Interviewer: A methionine sits amid the site on this target, a SmpA / OmlA family protein from Bradyrhizobium erythrophlei, with several nanobody side chains gathered around it.

The target is: MVLACVPGNARATCGVTRASYAALQMLMAYSDVVKTLGCEGEHIFDRKDDPSMVSYEYMWDGAAPRSSVSLVFGNGKLMSMSQYNLD

The starting nanobody is: QVQLQESGGGLVQSGGSLRLSCAASRNDSITFRMGWYRQAPGNQRELVASIFIDGDIYYVDSVKGRFTISRDIAENTVYLQMNSLNPEDTAVYYCKGYFIKNKRYDIYWGKGTQVTVSS

The predicted pose of the binder on its target:
Amino acid sequence: MVLACVPGNARATCGVTRASYAALQMLMAYSDVVKTLGCEGEHIFDRKDDPSMVSYEYMWDGAAPRSSVSLVFGNGKLMSMSQYNLD
Amino acid sequence: QVQLQESGGGLVQSGGSLRLSCAASRNDSITFRMGWYRQAPGNQRELVASIFIDGDIYYVDSVKGRFTISRDIAENTVYLQMNSLNPEDTAVYYCKGYFIKNKRYDIYWGKGTQVTVSS
């Protein structure tokens, strides 16, 4: 019962740097983001905005302690990016 | 901040046509998506048609074959050609746009234009 309650971040070894984050460009496909950052993101959330559009949120750990990157894709294209505490 | 200005609404007889325009104010944002929604009294606002930055287009089933969305990228303007109108198309039509600036997207709405189709 309790074992299923502790999901960890599976890809801590990737660690997004300020440099790799800065290389991202708006409208990139998810696969191109993965190539740029060097690893898969953790899928957080989907939202159906309306019948024509779905949004996807992914997160990566950053290389710096307690740092992260959050990316939102709309219809497969990067439309929002934010970071917390990257060096 | 982007301002959206609709025009072209009005009163038309059943079977008639109208062309709506929505101009986005000049801005340094990337226009990710623009579209048209409509709301009849007592109903929820519904998506009618949208066009994405890559040219992909969506129509709600009830307007397919009658409505055509198009855009002028240079003027940052989207159009809705509405043909074969019927009274069920009566609604306030709203322009909506998704714009990307500073690594974030924002959504803006126009104030709406009334379309009334008489029988």
């Amino acid at each position: 019962m309790v074992l299923a309650c502790v999901p960890g971040n599976a890809r801590a070894t990737c660690g997004v740097t300020r440099a790799s984050y800065a290389a991202l460009q708006m409208l990139m496909a998810y696969s191109d983001v993965v190539k740029t950052l060097g690893c898969e993101g953790e899928h957080i959330f989907d939202r159906k905005d309306d019948p024509s559009m779905v949004s996807y949120e992914y997160m990566w750990d950053g290389a710096a302690p307690r740092s992260s990157v959050s990316l939102v894709f709309g219809n497969g294209k990067l439309m929002s990016m934010s970071q917390y505490n990257l060096d | 901040q982007v301002q959206l200005q609709e025009s072209g609404g009005g009163l038309v007889q059943s079977g008639g046509s109208l062309r709506l325009s929505c101009a986005a104010s000049r801005n340094d944002s990337i226009t990710f998506r623009m579209g048209w929604y409509r709301q009849a009294p007592g109903n929820q606002r519904e998506l009618v048609a949208s066009i994405f930055i890559d040219g992909d287009i969506y129509y709600v089933d009830s307007v397919k074959g009658r409505f055509t969305i198009s855009r002028d990228i240079a003027e940052n303007t989207v159009y809705l050609q509405m043909n074969s109108l019927n009274p069920e198309d009566t609604a306030v039509y709203y322009c909506k746009g998704y714009f990307i600036k500073n690594k974030r997207y924002d959504i803006y709405w126009g104030k709406g234009t009334q379309v009334t189709v008489s029988s």

How should we read what follows?

Designer: Every structure and outcome is a computed prediction, with nothing measured in an assay. That methionine is the target's M79. Numbering runs sequentially along each chain, without an antibody scheme. Edits are always to the binder, and each candidate is made from the best design so far and compared with it.

Interviewer: Y105, in CDR3, rests on the target's M79 and S80. Is predicted binding diminished by Y105W?

Designer: Yes, diminished. Tryptophan keeps M79 but loses S80, so the larger ring probably fits this strand less well.

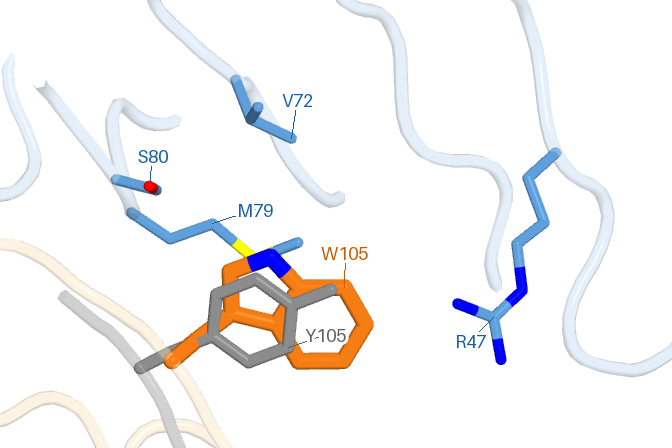
Y105W near target R47, M79 and S80, with the old side chain gray, the new one orange and target residues blue. Dashes in these pictures mark polar contacts in a single prediction; the description keeps to bonds found in a majority of the models.

Interviewer: D54, in CDR2, forms a salt bridge with the target's K77. Is D54R predicted to be enhancing, neutral or detrimental?

Designer: Very detrimental. The model finds no reliable placement for the binder, plausibly because positive charge now faces positive charge.

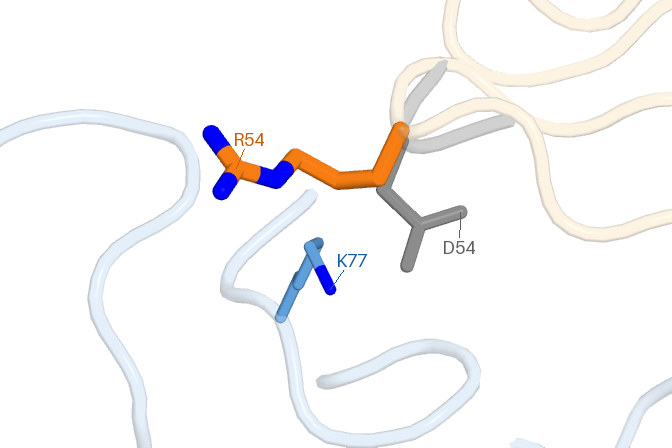
D54R laid onto the earlier design's pose, beside target K77.

Interviewer: K103, in CDR3, touches target M26 and M81 and makes a backbone-to-backbone hydrogen bond with M81. Is predicted binding lower or higher after K103R?

Designer: Essentially the same. Arginine preserves those contacts, as a similarly long side chain might. We keep lysine.

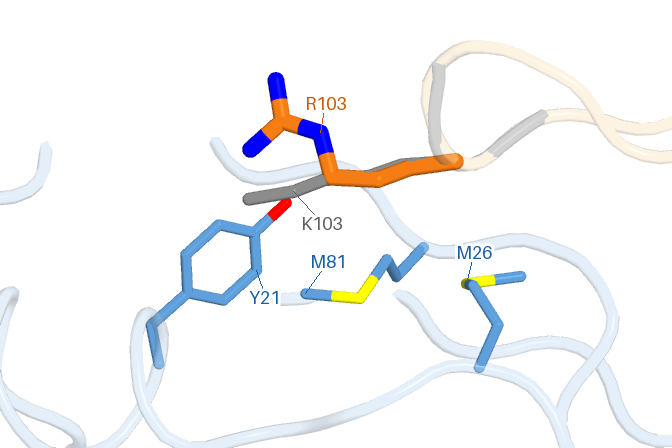
K103R with target Y21, M26 and M81.

Interviewer: R33, in CDR1, has a salt bridge to target D50, a hydrogen bond to S52 and contact with M53. Would R33F bind any differently?

Designer: Yes, more weakly, the model predicts. Phenylalanine lies against S52 and M53 without the polar bonds. The binder's K96 takes over pairing with D50, but the candidate still falls short.

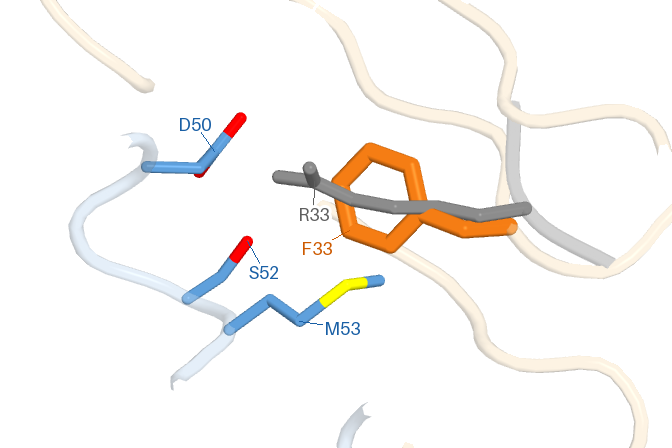
R33F with target D50, S52 and M53.

Interviewer: Does R33L, replacing that same arginine, make the binder stickier?

Designer: Yes, stickier in the prediction, and this becomes the best design so far. Leucine touches only M53, K96 again pairs with D50, and the binder's I53 reaches target L27. Since phenylalanine also brings in K96, the difference may be that a compact hydrophobic group sits better beside M53.

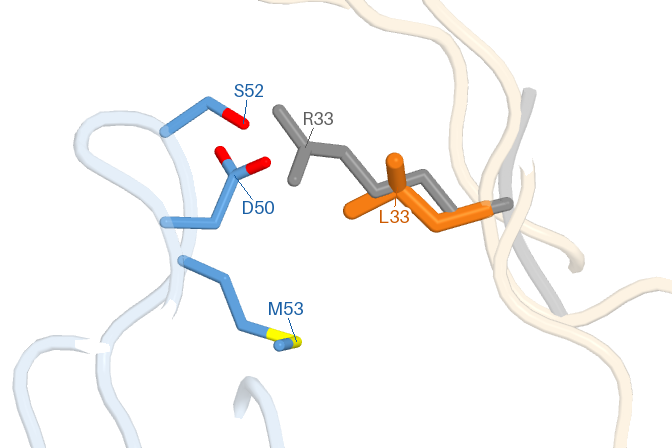
R33L with target D50, S52 and M53.

Interviewer: With L33 in place, Y105 hydrogen-bonds to target D49 as well as touching M79 and S80. How would you describe the impact of Y105W now?

Designer: Strongly negative, by the prediction. Tryptophan holds only M79, and new polar contacts from the binder's D54 and K103 don't compensate. Losing the hydroxyl may cost more now that it has a partner.

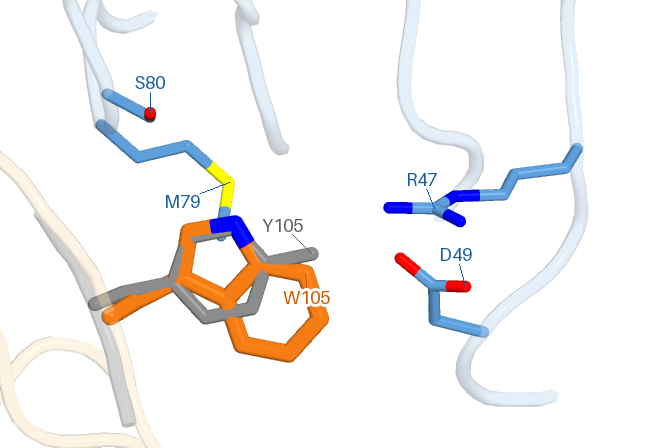
Y105W with target R47, D49, M79 and S80.

Interviewer: Is predicted binding diminished if that tyrosine changes by Y105R?

Designer: Yes, greatly, and no dependable complex emerges. Arginine could in principle pair with D49, but it gives up the ring and brings positive charge near the target's R47.

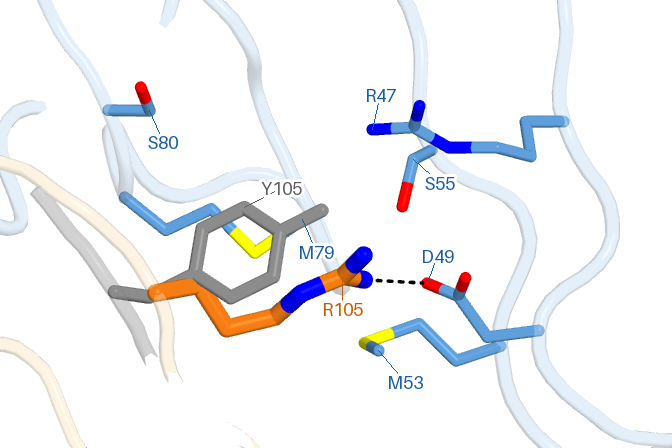
Y105R with target R47, D49, M79 and S80.

Interviewer: How would you classify K103Y, at the lysine lying against target M26 and M81?

Designer: Neutral for predicted affinity. Tyrosine touches both methionines and the backbone bond survives, which suggests the charge is dispensable. Lysine stays.

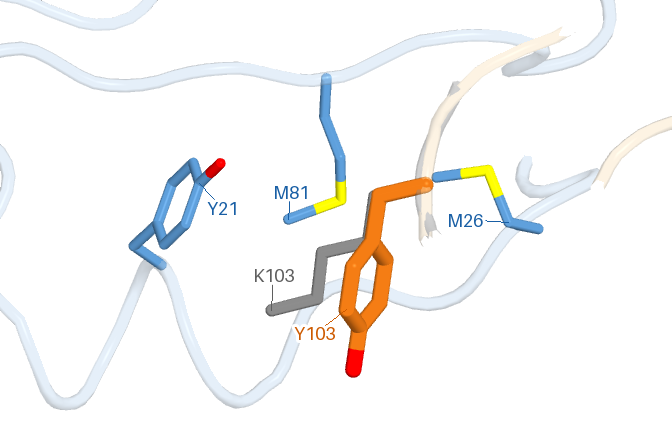
K103Y with target Y21, M26 and M81.

Interviewer: K96, in CDR3, now holds the salt bridge to target D50. Is predicted binding lower or higher after K96I?

Designer: Lower. Isoleucine touches P51 instead. The binder's Y37 shifts its hydrogen bond from D50 to the P51 backbone, and its S50 lets go of target S52. Leaving D50 without its partners is the likely cost.

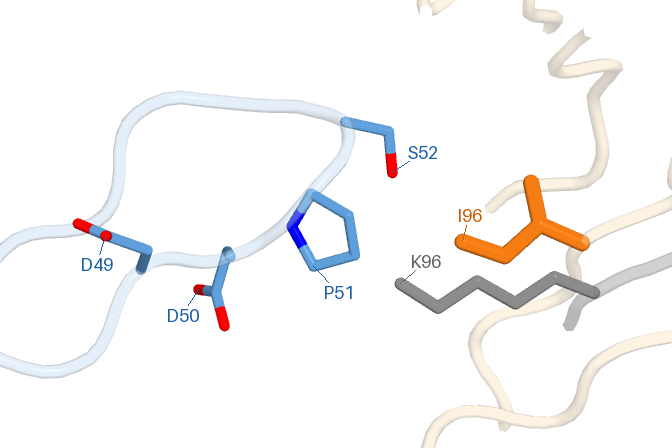
K96I with target D49, D50, P51 and S52.

Interviewer: F32, in CDR1, nestles among target L27, M53, G74, K77 and M79. Would F32W change binding?

Designer: Yes, it is predicted to be much weaker. Tryptophan touches the same residues, so the contacts don't explain the drop. The pocket may simply be too tight.

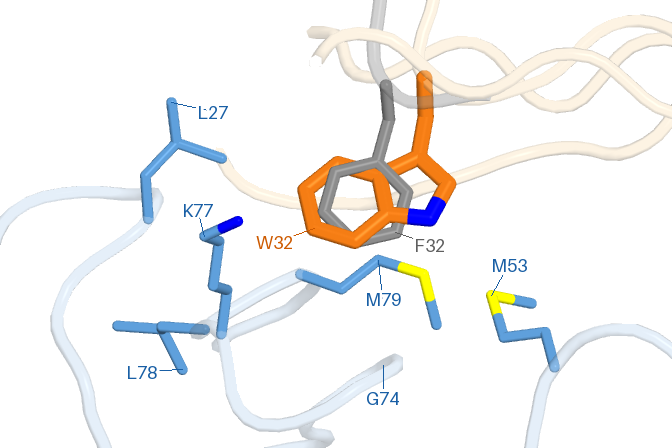
F32W with target L27, M53, G74, K77 and M79.

Interviewer: Back to Y105, with its contacts to target D49, M79 and S80. Does Y105D make the binder stickier?

Designer: No, far less sticky in the model. Aspartate gains a salt bridge with R47, but sits close to the negative D49 and leaves M79 and S80. A new charge pair apparently cannot replace tyrosine's fit.

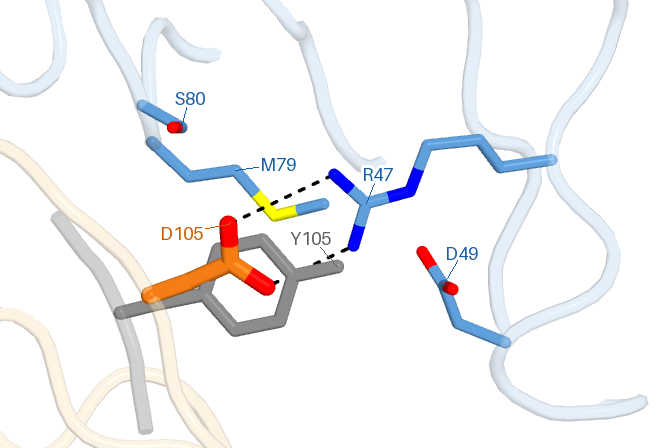
Y105D with target R47, D49, M79 and S80.

Interviewer: What impact does F32Y have, adding a hydroxyl to the ring in the pocket by target M79?

Designer: Most likely a very negative one on predicted binding. Tyrosine hydrogen-bonds to the G74 backbone but loses M79, while the binder's I53 loses L27. The hydroxyl seems to draw the ring out of its hydrophobic seat.

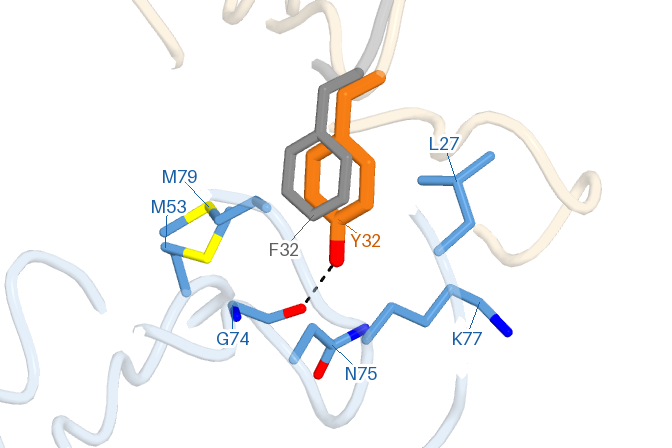
F32Y with target L27, M53, G74, K77 and M79.

Interviewer: F52, in CDR2, lies against target S52, M53 and N75. Is predicted binding diminished by F52G?

Designer: No, it is enhanced, making this the best design so far, with L33 retained. Glycine has no lasting target contact. Elsewhere, the binder's L47 meets D50, Y58 meets P51 and D54 regains its salt bridge with K77, though Y98 and Y105 give up some contacts around D49 and D50. Removing the ring may let its neighbors settle better.

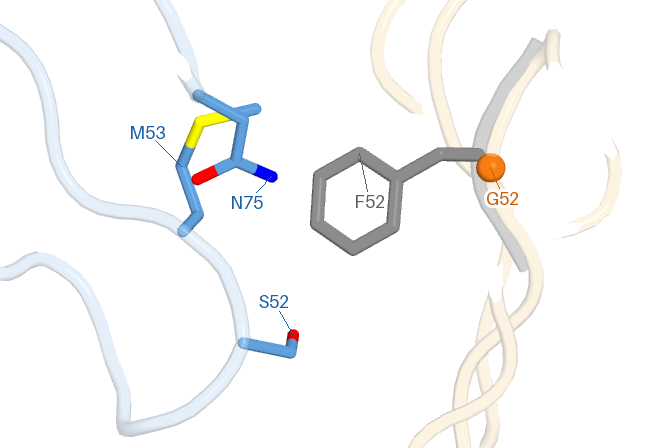
F52G with target S52, M53 and N75.

Interviewer: F32 still fills the pocket lined by target L27, M53 and M79. How would you classify F32E?

Designer: Severely detrimental in the prediction, with no trustworthy binding arrangement. Burying a charge among those greasy side chains is probably too costly, even with K77 nearby.

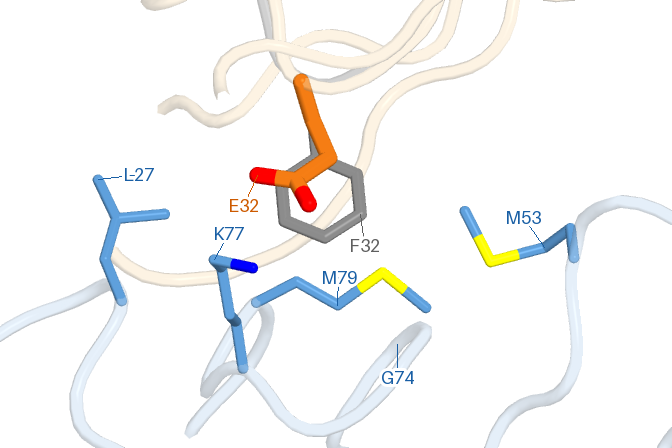
F32E laid onto the earlier design's pose, with target L27, M53, K77 and M79.

Interviewer: R104, in CDR3, only grazes the target strand from M79 to S82. Is predicted binding lower or higher after R104L?

Designer: Neither. Leucine merely brushes M79 through M81, so this side chain seems to contribute little. Arginine remains.

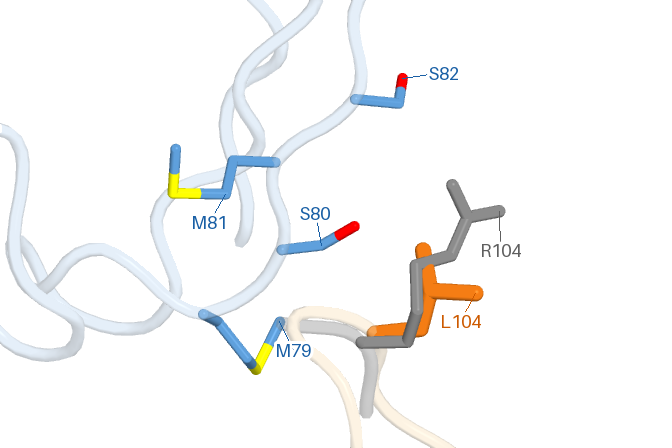
R104L with target M79, S80, M81 and S82.

Interviewer: I100, also in CDR3, presses on target M26 and M79. Would I100L bind any differently?

Designer: Essentially no differently, as modelled. Leucine adds L27 while the binder's K103 loses M26, perhaps an even trade. We keep isoleucine.

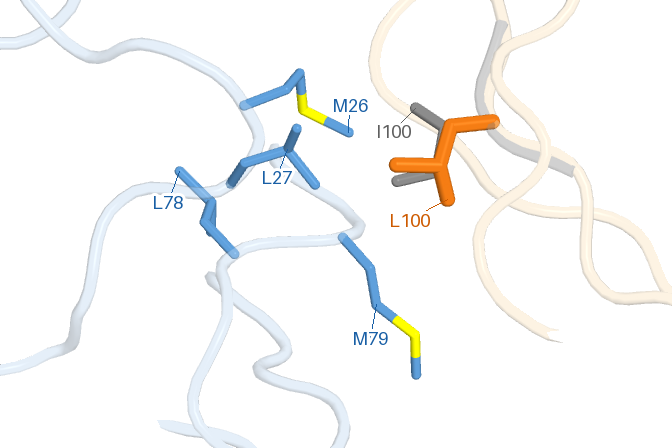
I100L with target M26, L27 and M79.

Interviewer: Does K103F, at the lysine beside target M26 and M81, make the binder stickier?

Designer: No, it is predicted to be about equally sticky, and isn't adopted. Both methionine contacts and the backbone bond persist, as with arginine and tyrosine. The backbone may matter more here than the side chain.

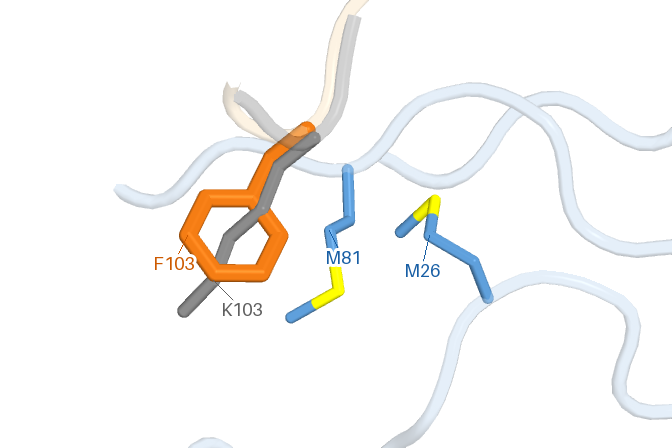
K103F with target M26 and M81.

Interviewer: D54 is paired with target K77. How would you describe the impact of D54L?

Designer: Negative, the prediction says. Leucine touches K77 but cannot complement its charge. The loss is milder than arginine's earlier, which fits removing an attraction without adding repulsion.

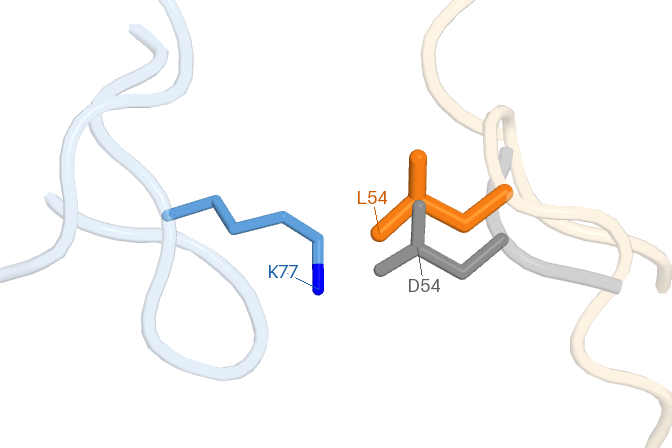
D54L with target K77.

Interviewer: Y98, in CDR3, hydrogen-bonds to target D49 and leans on M53. Is predicted binding diminished by Y98F?

Designer: Yes, sharply. Phenylalanine keeps M53 and touches D50, but the bond to D49 is gone. The binder's L47 also loses D50, and Y58 loses P51. That hydroxyl appears to steady this whole side of the interface.

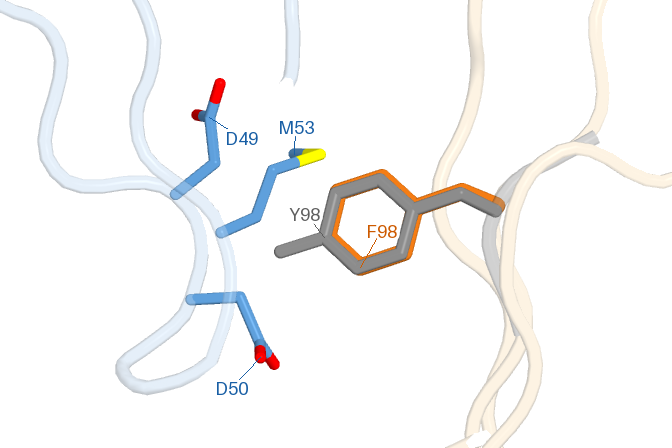
Y98F with target D49, D50 and M53.

Interviewer: Which design comes out best overall?

Designer: The one carrying R33L and F52G. Its predicted binding is far better than the starting nanobody's, and its interface is modelled with confidence.

Its sequence is: QVQLQESGGGLVQSGGSLRLSCAASRNDSITFLMGWYRQAPGNQRELVASIGIDGDIYYVDSVKGRFTISRDIAENTVYLQMNSLNPEDTAVYYCKGYFIKNKRYDIYWGKGTQVTVSS

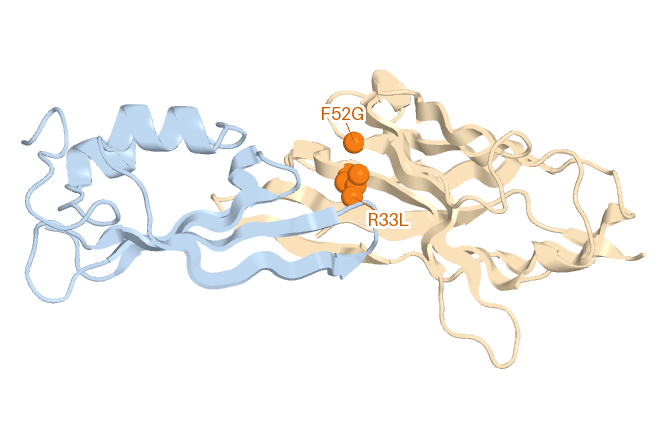
The final complex, with the target pale blue, the binder pale orange and the side chains changed from the start as orange spheres.

Interviewer: What does this target want from a binder?

Designer: The predictions favor phenylalanine at binder position 32, in the pocket by target L27, M53 and M79, supported by a compact hydrophobic residue at 33 and isoleucine or leucine at 100. They favor tyrosine at 98, bonding to D49, and at 105, lying on M79 and S80 and bonding to R47 in the final model. Aspartate at 54 suits K77, lysine at 96 appears to serve D50, and glycine does better than phenylalanine at 52. Position 103 accepts varied side chains, all keeping the backbone bond to M81, and 104 takes arginine or leucine.

The predictions advise against a larger or more polar residue at 32, phenylalanine at 33, replacing either of those tyrosines, removing the charge at 54 or 96, and especially putting a positive charge opposite K77.